# Mutating a minibinder against a phage terminase small subunit

The target was the putative P27-family phage terminase small subunit from Bacillota.

Target sequence: MTELEKLRKKIERAINKQMKEKKIDKHAHYKDLVKDYLSLWDIKNKLIQDIEFRGVSIKWSNGDSQGGYKKNESISELLKVNKQMLTILHDLGIRASDLKVVEEDEEL

Starting binder sequence: SDEYSEMIFGIIQILKDIKSRFEDYSSANGGELKEFIELILEELKEEYGMTEEELEEIEKEIQ

Structure prediction before any mutation:
């Protein structure tokens, strides 16, 4: 199991724990929102990977004598995904800081 | 305590993750990391209306 897969499961468990405490864990709409959140989290990581592989500036050409660089569109998409993820957490009544997703020392 | 503070927290975590990846994978591309951070901060200011104080907070947390 990769580190990313381990983190995904920790996040899912943290969300499910909060939903159980709020007694909304079995409501179909809220379960759907959790699925959406985790799907956006997957997309967020793929956008980060794309920026890592293609860089922040993408070469373009529009003919033989015209070309340049443009901002990698994944940068703007990353911010949109982050905002949508926070909107979902808000709808669930969960704060991002309360998920206790810490990259280090969370496995003490 | 508000939704705005949660957005800043999320952005800081994303930037820390990317900083770690760039330092590990493309350490020879330190200029690209700086350009990435500048592009994010510019968009936060222009499209999300973040203040200079909020941008400085983000920069401080991701040194």
């Amino acid at each position: 199991m990769t580190e990313l897969e381990k983190l995904r499961k920790k996040i899912e468990r943290a969300i499910n724990k909060q939903m159980k405490e709020k007694k909304i864990d079995k409501h179909a709409h809220y379960k759907d929102l959790v699925k959406d959140y985790l799907s956006l989290w997957d997309i967020k990581n793929k956008l980060i990977q794309d920026i890592e592989f293609r860089g922040v500036s993408i070469k373009w050409s529009n003919g033989d004598s015209q070309g340049g660089y443009k901002k990698n569109e994944s940068i703007s998409e990353l911010l949109k995904v982050n905002k949508q993820m926070l909107t979902i957490l808000h709808d669930l009544g969960i704060r991002a800081s309360d998920l206790k997703v810490v990259e280090e020392d969370e496995e003490l | 305590s508000d939704e705005y503070s949660e957005m800043i927290f999320g952005i800081i975590q994303i930037l820390k993750d990317i900083k770690s990846r760039f330092e590990d994978y493309s350490s020879a591309n330190g200029g690209e990391l700086k350009e990435f951070i500048e592009l994010i901060l510019e968009e936060l200011k222009e499209e999300y209306g973040m203040t200079e104080e909020e941008l400085e907070e983000i920069e401080k947390e991701i040194q």

All structures and binding effects described here came from computational prediction rather than measurement.

## Helix 2 beside target K71 and L79

The first design, E43D in binder helix 2, was predicted to destabilize the complex. E43 had formed a salt bridge with target K71, hydrogen-bonded to target S76, and rested against S76 and L79. Aspartate kept the K71 and L79 contacts but, one methylene shorter, apparently could not reach S76. The starting sequence remained the baseline.

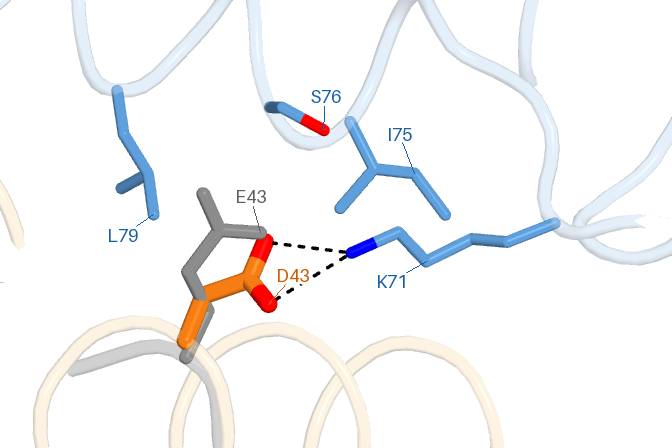
E43D, with the old side chain in gray, the new one in orange, and target K71, I75, S76 and L79 in blue. Here and below, any dashes link polar atoms that lie close in one sampled model; some don't hold up in repeat predictions, and the text doesn't count them.

L39G and L44S, made together in helix 2, were inferior by the score. Binder L39 had covered target V56 and K71, and binder L44 had met target L79. Their replacements only grazed the target. Lost hydrophobic contact and glycine's flexibility were plausible causes, but the two mutations could not be judged separately.

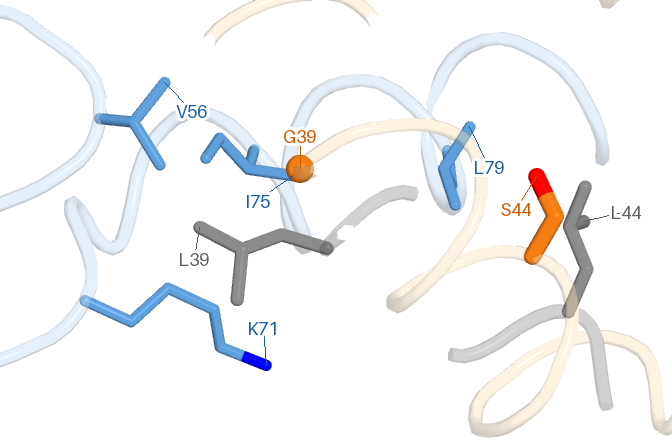
L39G and L44S with target V56, K71, I75 and L79.

## Helix 1 along target R95 to K100, and binder Y48

Q13E in helix 1 was predicted to stabilize the complex. The glutamine had lacked a consistent partner, whereas glutamate formed a salt bridge with target K100. Adding a complementary charge to a side chain of almost the same shape probably explained the gain. Q13E entered the baseline.

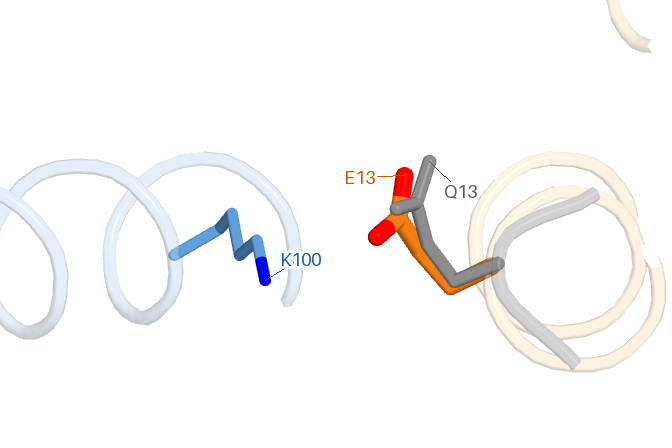
Q13E with target K100.

Combining E6F in helix 1 with Y48V in helix 2 was predicted to be strongly deleterious. In the baseline, binder E6 formed a salt bridge with target R95 and hydrogen-bonded to the backbone of target A96 and S97, while binder Y48 lay against target L79. The mutant could not be placed reliably on the target, so its contacts offered no explanation.

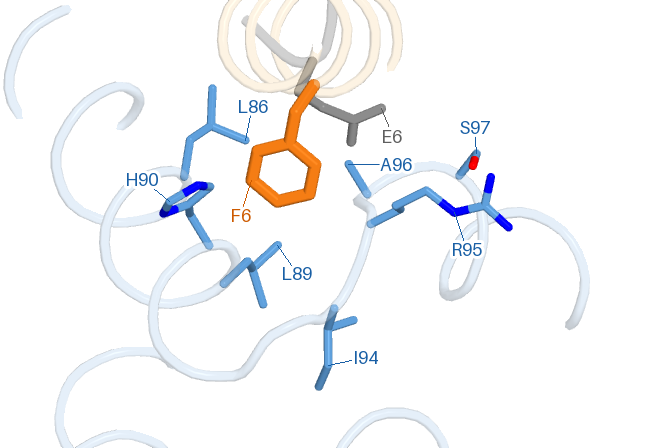
E6F with target L86, L89, H90, I94, R95, A96 and S97.

By the score, F9M in helix 1 was inferior to the baseline. The phenylalanine ring had rested across target A96, S97 and K100, but methionine made no lasting contact. Hydrophobicity alone seemed insufficient here, perhaps because a flexible chain covered this patch less well than a broad, rigid ring.

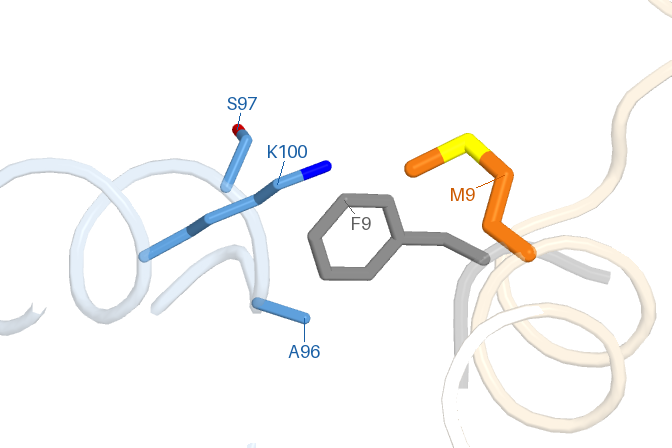
F9M with target A96, S97 and K100.

Y48K was predicted to destabilize the complex greatly. Lysine gave up the tyrosine's contact with target L79, and binder I11 lost touch with that leucine too. A positive charge was probably a poor match for a hydrophobic spot bordered by target K80 and K83.

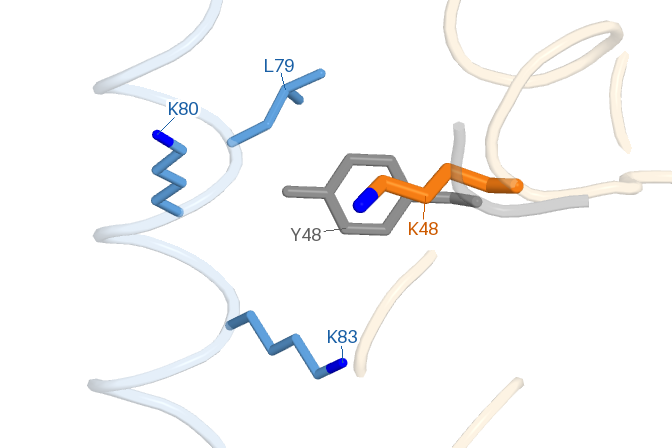
Y48K with target L79, K80 and K83.

The F9N design was predicted to be deleterious. Like methionine, asparagine failed to replace the ring's contacts with target A96, S97 and K100. Binder E6 also lost its salt bridge to target R95 and its hydrogen bond to the A96 backbone, suggesting that the residue at position 9 influenced how its helical neighbor sat.

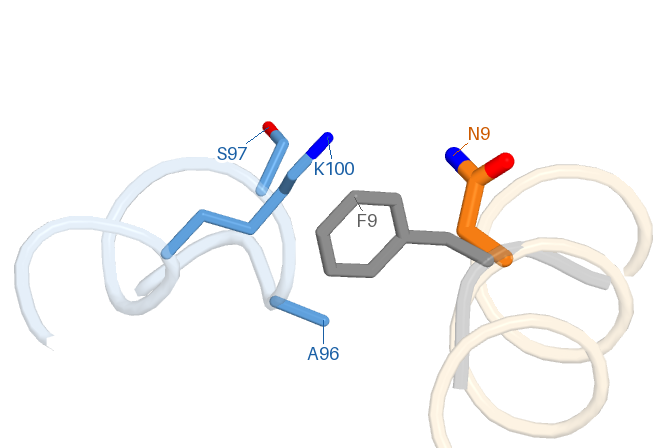
F9N with target A96, S97 and K100.

## The surface around target S76 and L79

E43R in helix 2 was far inferior by the score. Arginine still hydrogen-bonded to target S76 and lay against S76 and L79, but the salt bridge to target K71 was gone. Since E43D had kept that bridge and suffered less, negative charge appeared especially valuable here.

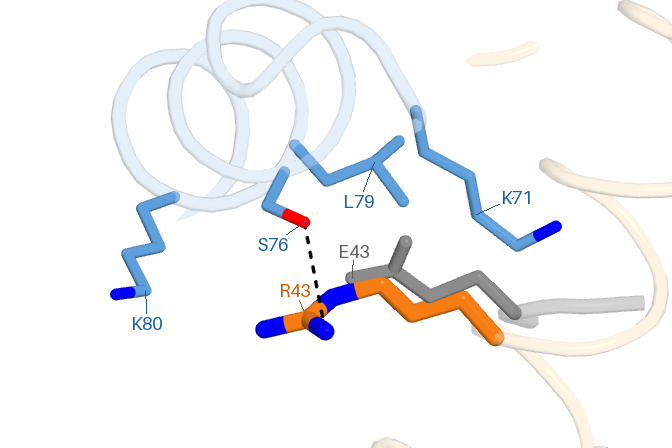
E43R with target K71, S76, L79 and K80.

At the same position, E43P was predicted to be strongly deleterious. Proline retained only the contact with target L79, and nearby packing loosened as binder I11 left target L79 and binder I40 left target I75. Besides removing the polar interactions, proline may have distorted the helix, as it lacks a backbone amide hydrogen.

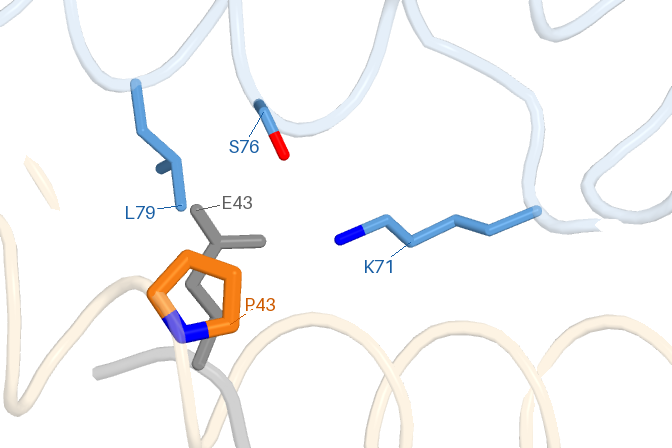
E43P with target K71, S76 and L79.

One helical turn earlier, I40W was predicted to destabilize the complex severely. The isoleucine had fitted against target I75 and L79. No dependable arrangement emerged for the mutant, so crowding by the much larger indole ring remained a conjecture.

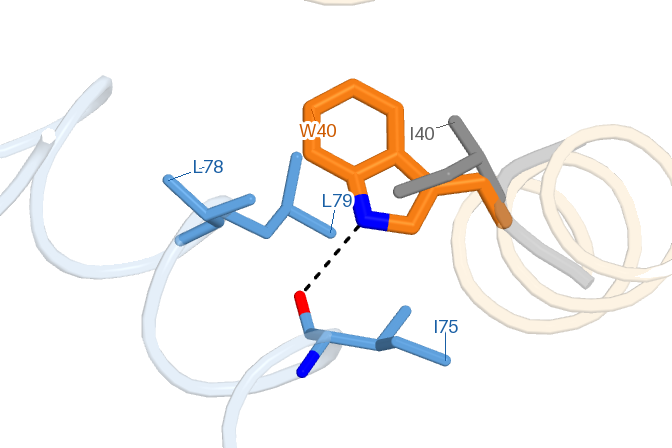
I40W with target I75, L78 and L79.

The helix 1 mutation I11Y was inferior by the score. Tyrosine kept the isoleucine's contact with target L79 and also reached target N82. Elsewhere, binder E3 gained a hydrogen bond to target H90, while binder Y25 parted from target E52. These changes, mostly gains, did not explain the result.

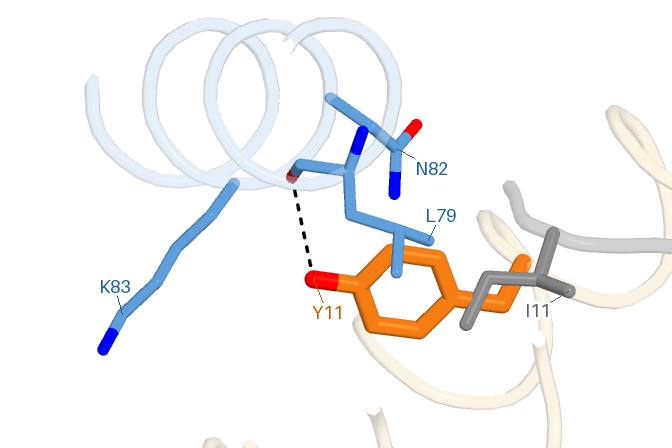
I11Y with target L79, N82 and K83.

## The target backbone at A96 and S97

Together, E6V and F9D in helix 1 were predicted to be strongly deleterious. Valine merely brushed target L86, abandoning the glutamate's interactions with target R95, A96 and S97. Aspartate held none of the contacts that F9 had made. Binder R21 gained a hydrogen bond to target N45, apparently too little to offset two losses whose shares could not be separated.

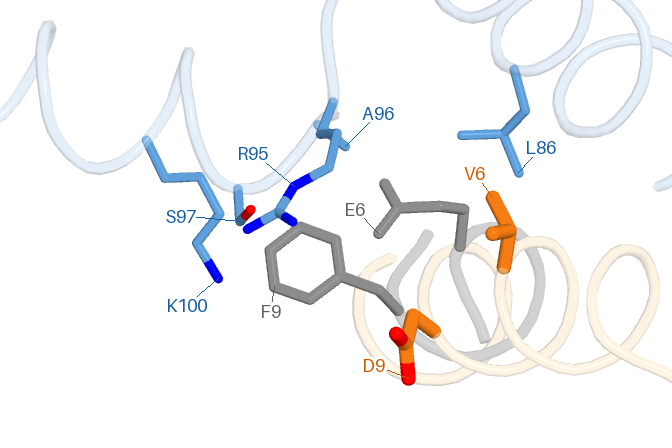
E6V and F9D with target L86, R95, A96, S97 and K100.

On its own, E6I was far inferior by the score. Isoleucine settled against target L86, but its hydrocarbon side chain could neither pair with target R95 nor hydrogen-bond to the A96 and S97 backbone. The salt bridge from binder E13 to target K100 also disappeared, and E13 lay near the like-charged target E103. The polar contacts of position 6 therefore seemed to help align this region.

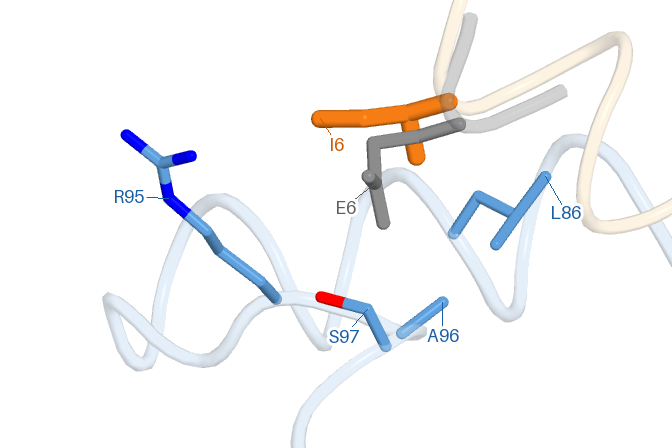
E6I with target L86, R95, A96 and S97.

## From target I51 to L86

Y25N in helix 1 and F36L in helix 2 were jointly predicted to be beneficial. Asparagine retained only a trace of the tyrosine's contact with target E52, while leucine met the same target residues as phenylalanine had: I51, V56 and I75. Binder I11 and I40 both lost packing. The contacts did not account for the improvement, and neither mutation could be credited alone. Both joined Q13E in the baseline.

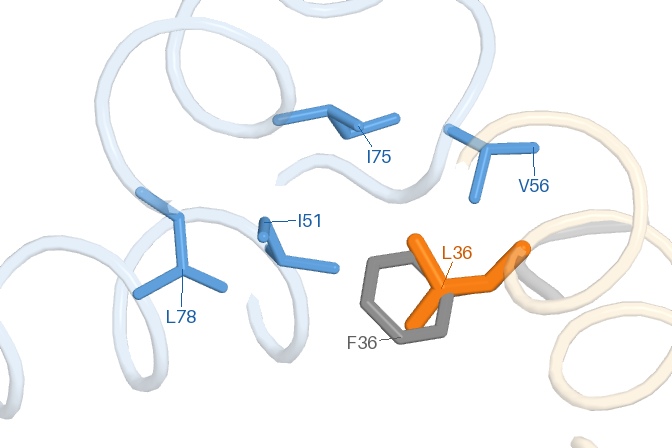
F36L with target I51, V56, I75 and L78.

A design carrying E43L and Y48K in helix 2 was predicted to destabilize the complex greatly. Leucine stayed against target L79 but lost the interactions with target K71 and S76, and lysine again found no regular partner. The salt bridge between binder R21 and target E52 also broke. Y48K alone had been very costly in the earlier baseline, so the contribution of E43L was uncertain.

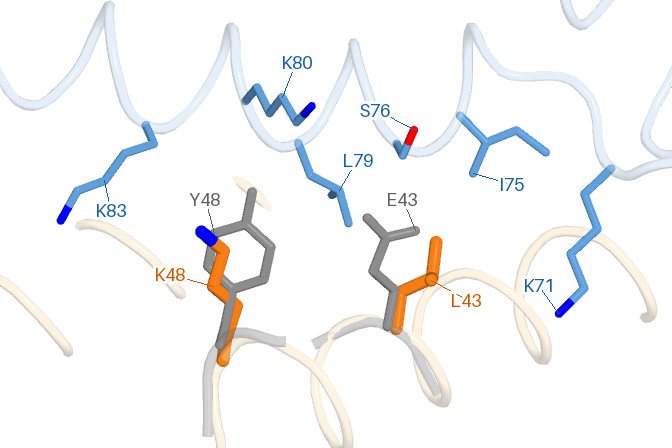
E43L and Y48K with target K71, I75, S76, L79, K80 and K83.

G10T in helix 1 was superior by the score. Glycine had scarcely reached target N82. Threonine hydrogen-bonded to it and nestled against target L86, and binder I40 regained contact with target L79. With both a hydroxyl and a methyl group, threonine seemed well suited to a gap between a polar and a hydrophobic residue. G10T was carried forward.

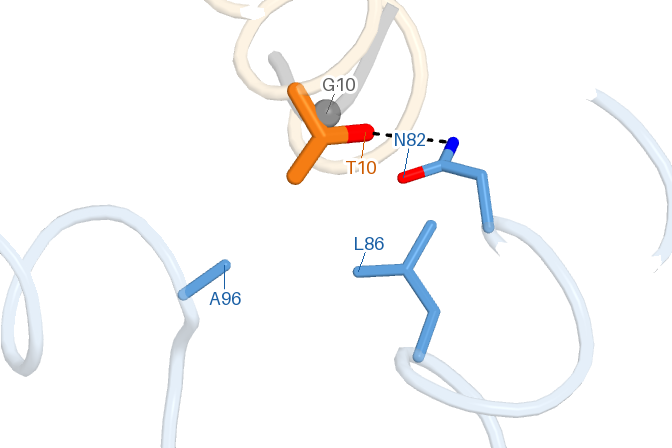
G10T with target N82, L86 and A96.

## The edge and contact faces of the binder helices

The charge reversal D24K in helix 1 was predicted to be neutral. Neither aspartate nor lysine engaged the target consistently, which probably explained why charge mattered so much less here than at binder position 43. The baseline kept D24.

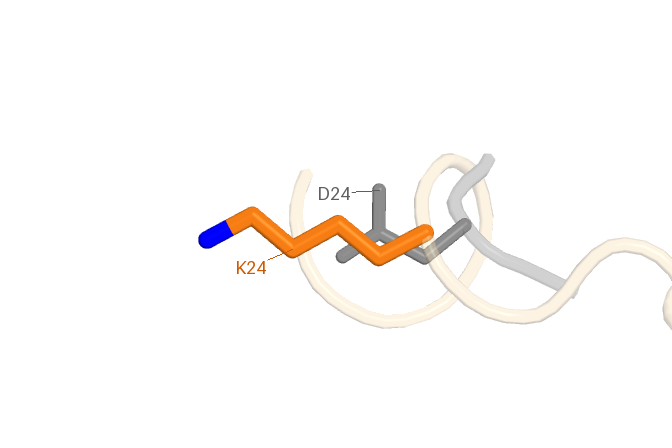
D24K, with no target residue close enough to be drawn.

E6Q with I11T, both in helix 1, was about level with the baseline by the score. Glutamine lost the salt bridge to target R95 but still lay against it and kept the hydrogen bonds to target A96 and S97. Threonine, like the isoleucine in this baseline, only skimmed the target. Set beside E6I, this suggested that hydrogen bonding mattered more than charge at position 6, although I11T could have masked a cost. Neither mutation was kept.

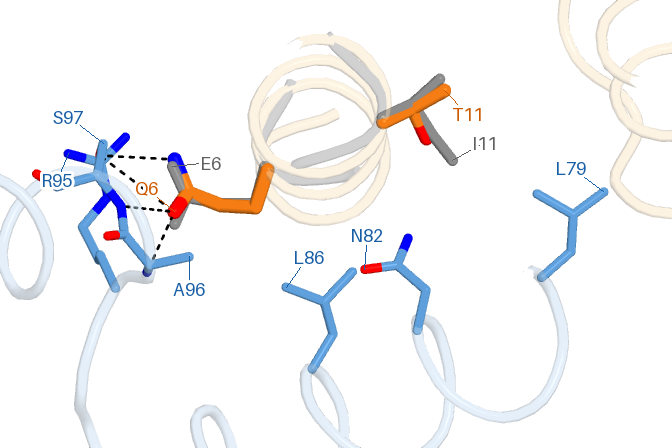
E6Q and I11T with target L79, N82, L86, R95, A96 and S97.

Pairing E6Q with L39Y in helix 2 was predicted to be neutral. Glutamine again preserved the hydrogen bonds without the salt bridge, and tyrosine covered target V56 and K71 as leucine had. Binder E35 gained a hydrogen bond to target S57, and binder I40 shifted from target L79 to I75. Position 39 appeared to have room for a ring, at least in this pairing. The baseline was unchanged.

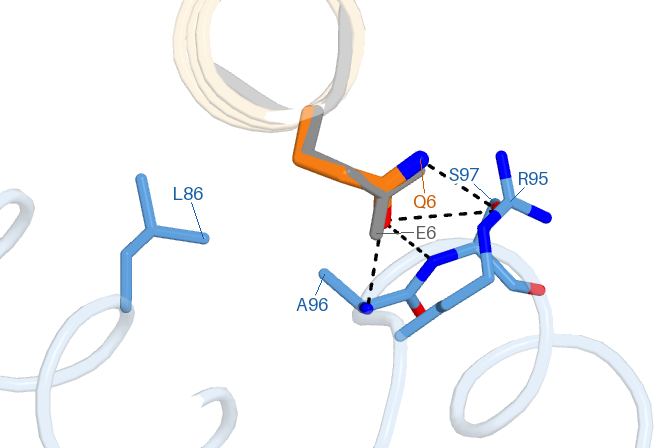
E6Q with target L86, R95, A96 and S97.

## The whole interface

The best design carried G10T, Q13E, Y25N and F36L. It was far superior to the starting binder by the score, and its interface was predicted with confidence.

Final binder sequence: SDEYSEMIFTIIEILKDIKSRFEDNSSANGGELKELIELILEELKEEYGMTEEELEEIEKEIQ

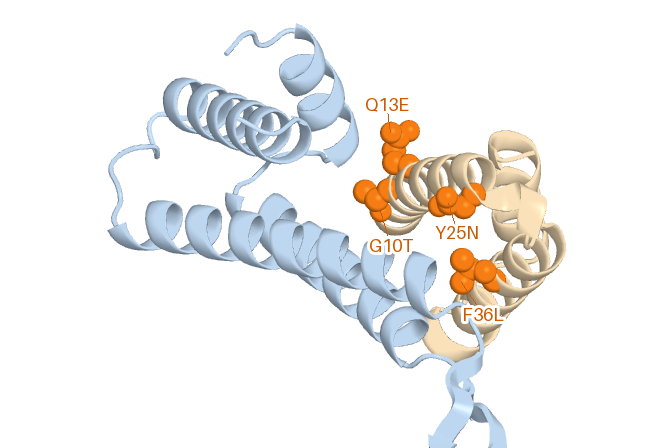
The final complex, with the target in pale blue, the binder in pale orange, and side chains that differ from the start as orange spheres.

On helix 1, the predictions favored a hydrogen-bond acceptor at position 6 for the backbone of target A96 and S97: glutamate, or possibly glutamine. They also favored phenylalanine at 9, threonine at 10 between target N82 and L86, and glutamate at 13 opposite target K100. Binder M7, I14, I18 and F22 supplied further packing, and binder R21 paired with target E52, though none of these was varied.

On helix 2, they favored glutamate at 43, with the charge for target K71 and the reach for target S76. Hydrophobic side chains at binder positions 36, 39, 40 and 44, along with tyrosine at 48, covered target I51, V56, I75 and L79. Leucine at 36 was supported only in combination with asparagine at 25.

The predictions argued against a hydrophobic residue at binder position 6, loss of the ring at 9, tyrosine at 11, tryptophan at 40, lysine at 48, and trimming 39 and 44 together. At 43, shortening the acidic side chain was disfavored, and giving up its negative charge much more so.